The starting design is a nanobody directed at a DUF7674 family protein from Burkholderiales. Its CDR1, CDR2 and framework rest against the target's helices, while CDR3 runs alongside a short target strand. All structures and binding outcomes here are computed, not measured.

Target sequence: MMEEVHTIFLNNLTRIQAIHQAKVAAVQYWGDDIPLTVLFAELGRAIVSEFEKFSHEERAYVFDVVEQGMNSSDAVLSTAVATGLLEAISAKISKDPNLDRKLDSQLGTVSKKYLNDWSNWHTSK

Starting nanobody: QVQLVESGGGLAKPGGSLRLSCVATGTISSDSFMGWYRQAPGKDRELVAEIFDEDFIFYADSVKGRFTISRDDAKNAVYLQMSDLKSEDTAVYYCNILRIVITGDTWRLYNYWGQGTRVTVSS

Co-folded model of the target and the binder:
């Protein structure tokens, strides 16, 4: 597979304007370098914050891209999606049960399994 | 270490054109995002345009149809063609390169900024 898999994931996810704006904000906030997991956490928080504003099609697209990242054969990418993006989503929706239910219905199979295992509190980040 | 040198700023009249250039030291990989930001007096720095490749180009709404971003990887350069300039385009324009580096099982984005080039559009 190509060395571009992380860039393809990031580009696809940031086709959604609100998520692209979160990337831009993170780039300006974090100075000279940004760990991948930190960037992905900011994107996950943006997905939650903007979820209600997404169209039905945008919700489906966003969570399909997330699931593709989780299914990547590149372990660096799939780990960053899991530990950065999905954990940030889970932490943020834990404060809002209505949003939790809506987002749970959008998660793909691998994403759901990760978050269920993670909520066991025996999983380290 | 990557250093960015912007050029092409200056004074323009409304409706005029300028072309900004940014040249980087060293080779910039295809896994880099290149962009132009601007900061007007008293305002936050804002994204003007960003390019990864021909299929991934973003423009701020305020500049769509008037500005064109392009890159030339052979010259380690990114350009901003500015047309139909307006007074609200007055700002310091900054080149940005967000470089992706993968080291073993870690992945980082390195963020490089130029020192800026001033664009003044006055009636």

Residues are numbered sequentially along each chain, not by an antibody scheme. In CDR3, W107, L109 and N111 pair their backbones with target L36, I34 and D32. Nanobody F33, F52 and F56 gather around target N11, while salt bridges join nanobody E50 to target K23 and nanobody R108 to target D33. Each mutant is built on and compared with the reference, the best design so far.

## Mutant 1: W107F

W107 in CDR3 lies against target H6 and L36. With phenylalanine in its place, the design ranks lower. F107 keeps those contacts and the backbone bond and reaches target V76, but neighbouring R108 leaves target P35. The larger indole probably fills this site better.

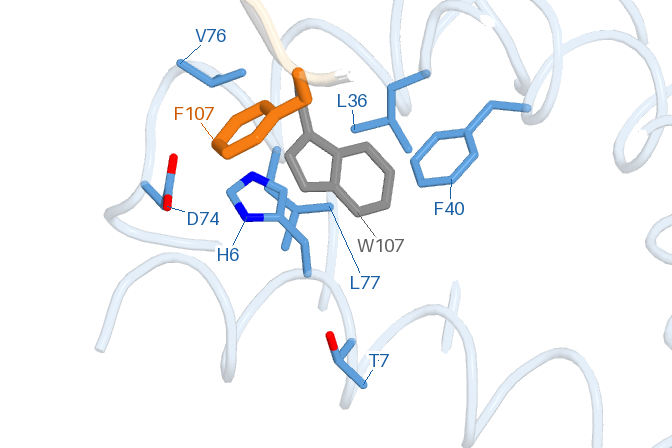
W107F near target H6, L36 and V76, with the old side chain gray, the new one orange and target residues blue. Here and below, any dashes link polar atoms that lie close in one sampled model; the discussion ignores those that don't recur across predictions.

## Mutant 2: T106I

T106 in CDR3 only grazes target V76. The isoleucine mutant comes out ahead in the prediction and becomes the reference. I106 has no stable target contact, and nanobody F33 and I100 lose their packing against target K23 and T7, respectively, so the contacts do not explain the gain.

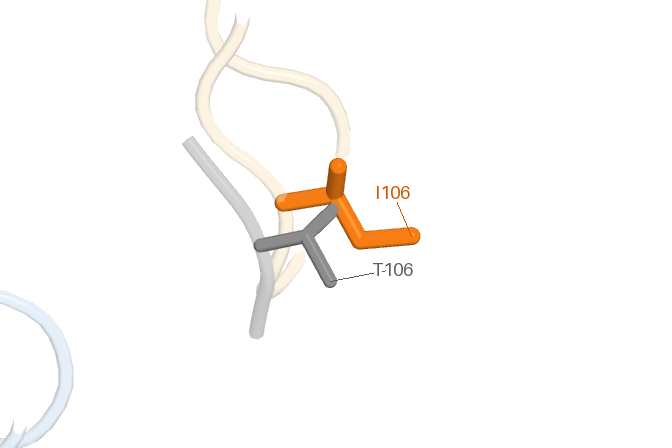
T106I, with no target residue near enough to be drawn.

## Mutant 3: N111L

Besides pairing with and resting against target D32, N111 hydrogen-bonds to the backbone of target V27 and G31. Leucine here ranks far worse. It merely brushes V27, the nanobody shifts, and despite some new contacts elsewhere, L109 loses its backbone bond to target I34. A leucine side chain cannot form hydrogen bonds, which probably unseats this end of CDR3.

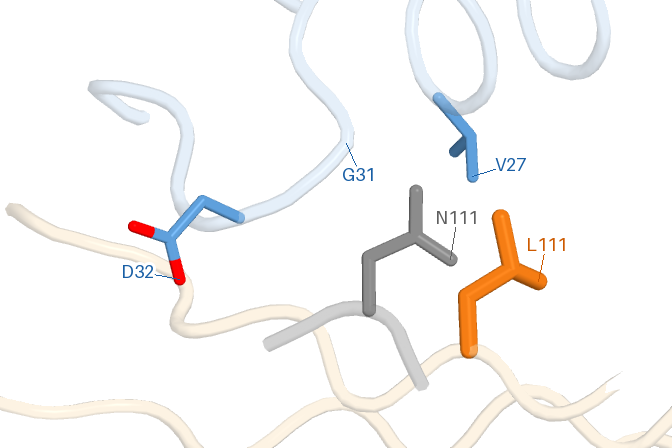
N111L beside target V27, G31 and D32.

## Mutant 4: N111S

The same asparagine, bonded to target V27, G31 and D32, now becomes serine. This mutant outperforms the reference in silico, and N111S is carried forward. Serine gives up the V27 bond but preserves the G31 and D32 interactions, and nanobody W107 gains contact with target E3. A small polar group seems to suit this target loop, bonding to its backbone without crowding it.

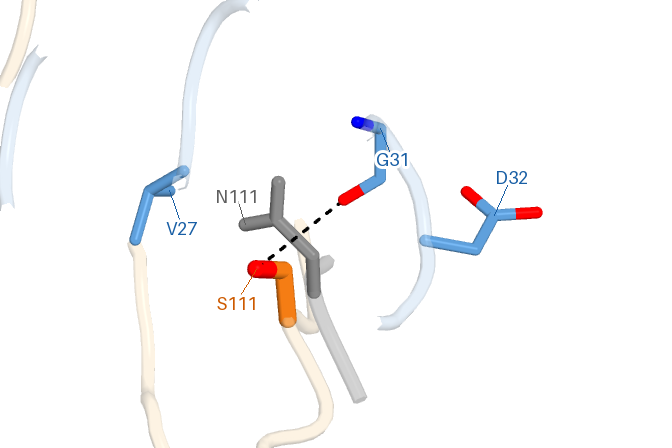
N111S beside target V27, G31 and D32.

## Mutant 5: I106K

In the current reference, I106 makes glancing contact with target P35. Lysine comes out behind in the prediction and finds no lasting partner. Since isoleucine outranks both threonine and lysine, a hydrophobic side chain may be preferred, although the contacts offer little evidence.

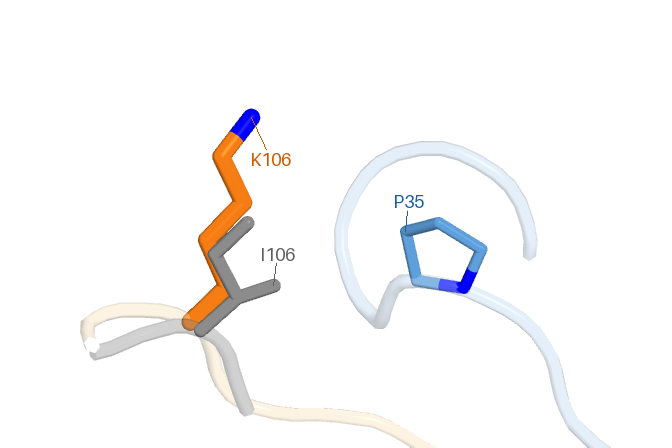
I106K next to target P35.

## Mutant 6: L109P

L109 sits midway along the paired stretch of CDR3, bonding to the backbone of target I34 and touching target L39. The proline mutant ranks far lower, and no reliable binding arrangement is predicted. Proline lacks an amide hydrogen and restricts the backbone, so it probably breaks the strand pairing.

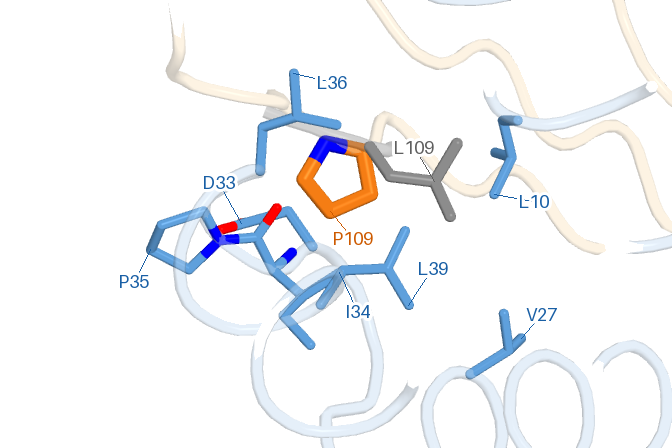
L109P laid onto the reference pose, near target I34, L36 and L39.

## Mutant 7: F56S

F56 in CDR2 covers target N11, T14, R15 and H20. Serine ranks higher and joins T106I/N111S in the reference. S56 hydrogen-bonds to N11 and R15, while nanobody E50 and F58 gain packing against target H20 and T14, respectively. This polar patch appears better served by a small hydroxyl group than by a bulky ring.

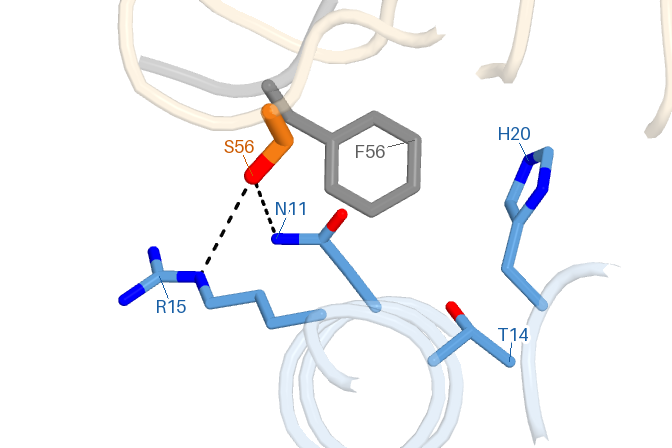
F56S among target N11, T14, R15 and H20.

## Mutant 8: L98Q

L98 in CDR3 makes a hydrophobic contact with target V27. Glutamine leaves the ranking essentially unchanged, and leucine stays. Q98 hydrogen-bonds to target K23, which may compensate for the lost packing.

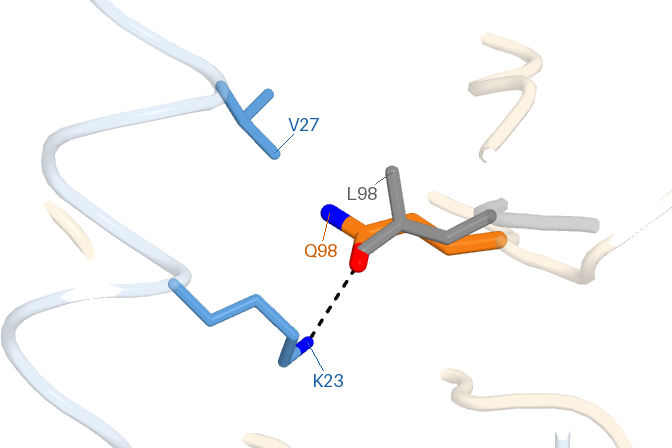
L98Q near target K23 and V27.

## Mutant 9: F52K

F52 in CDR2 rests on target T7 and N11. The lysine mutant ranks about level with the reference and is not retained. K52 still touches N11 and forms a salt bridge with target E3, but nanobody W107 loses its contact with E3. The new charge pair plausibly just offsets the packing given up.

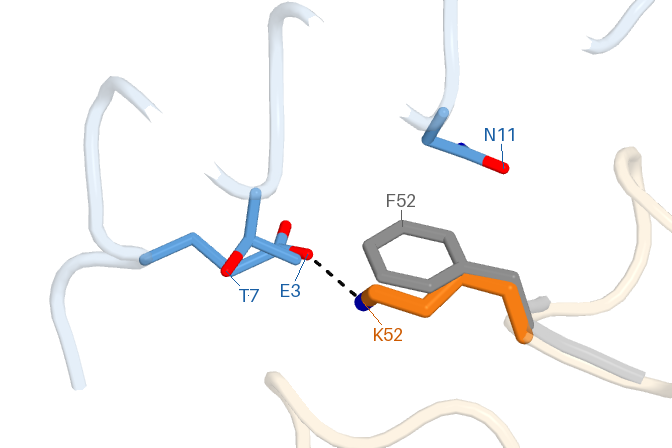
F52K near target E3, T7 and N11.

## Mutant 10: L98R

Arginine now replaces the leucine that meets target V27. The mutant underperforms by a wide margin in silico and cannot be placed on the target with confidence. Because glutamine is tolerated, polarity alone is an unlikely cause. Greater length and a positive charge near target K23 are more plausible.

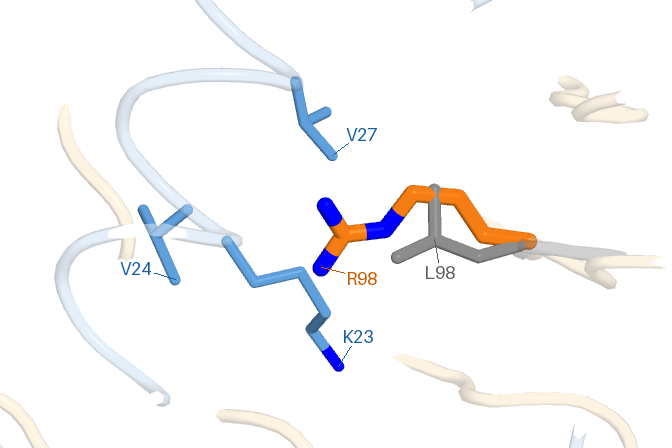
L98R laid onto the reference pose, near target K23, V24 and V27.

## Mutant 11: F33E

F33 in CDR1 lies across target T7, L10 and N11. Glutamate ranks worse. It hydrogen-bonds to N11 and forms a salt bridge with target K23, but these apparently cannot replace the ring's packing, perhaps because burying a charge is costly.

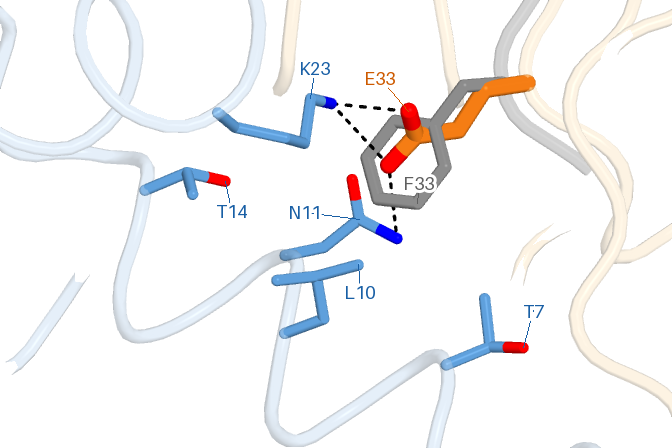
F33E facing target T7, L10, N11 and K23.

## Mutant 12: E50D

E50 in CDR2 touches and hydrogen-bonds to target H20 and pairs with the charge of target K23. Shortening it to aspartate makes little difference to the ranking, so the reference stands. D50 keeps the H20 interactions but loses the salt bridge, suggesting that the bridge is dispensable.

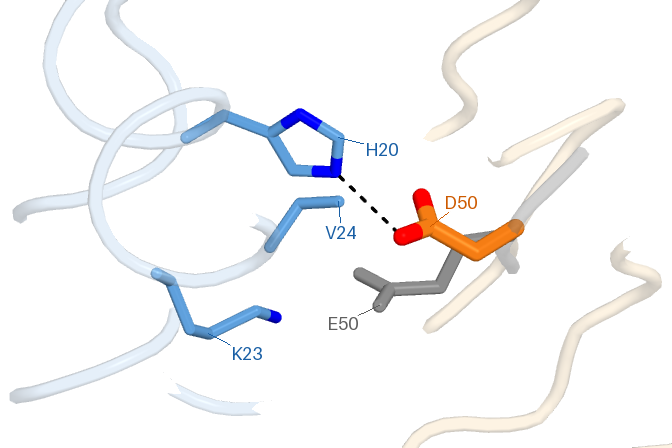
E50D near target H20, K23 and V24.

## Mutant 13: F52L

The ring of F52, which contacts target T7 and N11, is exchanged for leucine. The two designs come out about even in the prediction, and phenylalanine remains. L52 holds both contacts and adds target E3, so aromaticity seems unnecessary here.

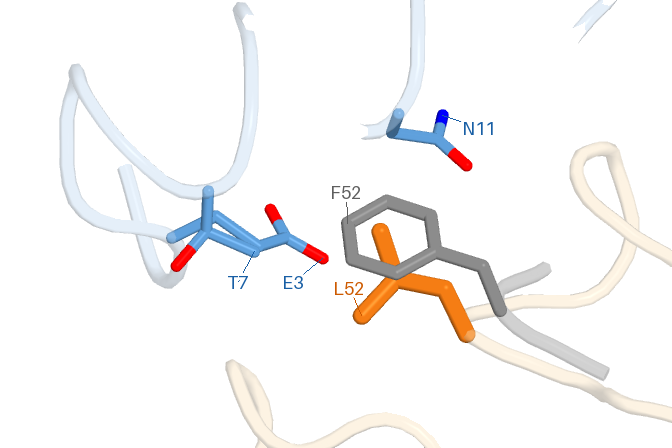
F52L near target E3, T7 and N11.

## Mutant 14: F33Y

This mutation adds a hydroxyl to the ring that meets target T7, L10 and N11. The design ranks lower. Y33 bonds to the backbone of N11 but leaves T7, and nanobody S56 loses its bond to target R15. Accommodating the hydroxyl may displace the ring and disturb nearby CDR2.

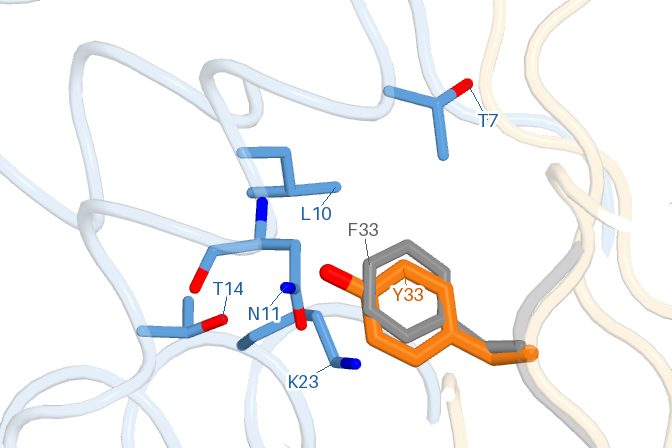
F33Y facing target T7, L10, N11 and T14.

## Mutant 15: Y110N

Y110 in CDR3 leans against target D33. Asparagine ranks much the same and is not adopted. It only skims target D32 and D33, which suggests that the tyrosine's packing contributes little.

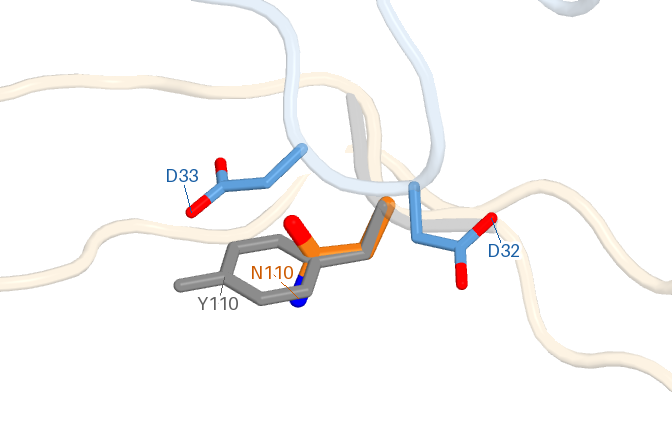
Y110N beside target D32 and D33.

## Mutant 16: Y110K

Lysine next replaces the tyrosine lying on target D33. The ranking hardly moves, leaving the reference in place. K110 forms a salt bridge with D33, and several contacts elsewhere rearrange. Nanobody R108 already pairs with that aspartate, so a second positive charge may add little.

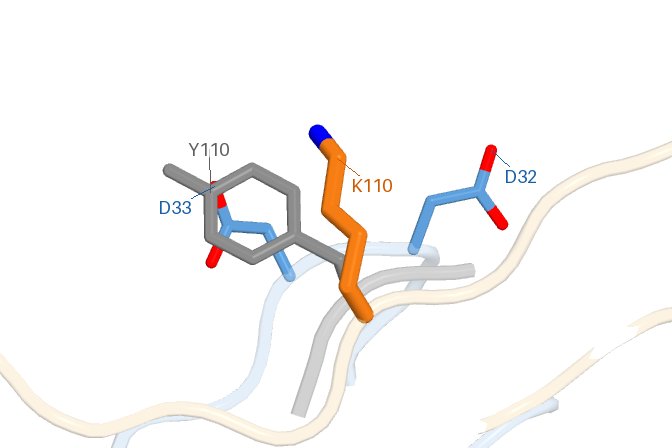
Y110K beside target D32 and D33.

## Mutant 17: F33L

F33, spanning target T7, L10 and N11, becomes leucine. This mutant underperforms in silico. L33 reaches only T7, and as with glutamate and tyrosine here, nanobody E50 loses its packing against target H20. The site appears to depend on the shape of phenylalanine as well as its hydrophobicity.

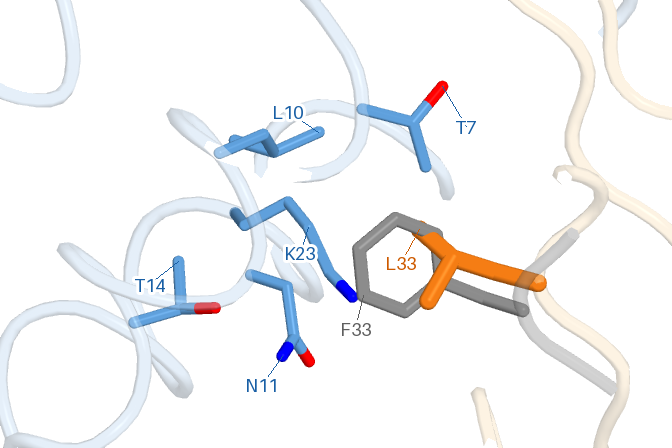
F33L facing target T7, L10 and N11.

## The final design and what the target favors

The best design is F56S/T106I/N111S, which ranks far higher than the starting nanobody and has a confidently predicted interface.

Final nanobody: QVQLVESGGGLAKPGGSLRLSCVATGTISSDSFMGWYRQAPGKDRELVAEIFDEDSIFYADSVKGRFTISRDDAKNAVYLQMSDLKSEDTAVYYCNILRIVITGDIWRLYSYWGQGTRVTVSS

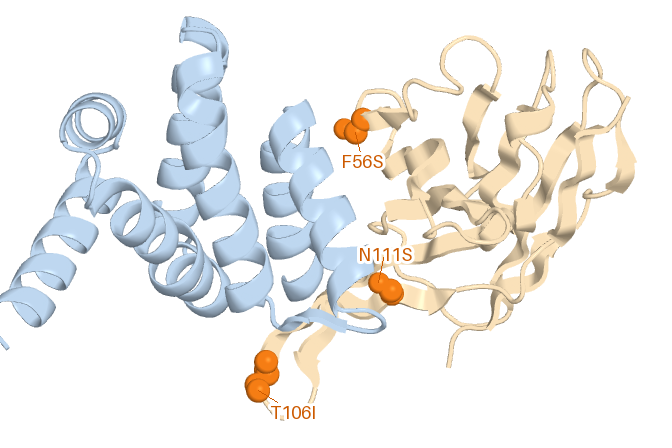
The final complex, with the target pale blue, the nanobody pale orange and the F56S/T106I/N111S side chains as orange spheres.

The predictions favor a CDR3 whose backbone at positions 107, 109 and 111 pairs with target L36, I34 and D32. Along it, they prefer tryptophan to phenylalanine at 107, leucine to proline at 109, and a small hydrogen-bonding serine at 111. Isoleucine is the best residue tried at 106, for unclear reasons. Against the target helices, they favor phenylalanine at nanobody position 33, spanning target T7, L10 and N11, and serine at 56, bonding to target N11 and R15.

Nanobody positions 50, 52 and 110 tolerate the substitutions tried, and new salt bridges from 33, 52 or 110 bring no predicted gain. The predictions disfavor replacing F33 or placing lysine at 106, and they weigh most heavily against proline at 109, leucine at 111 and arginine at 98.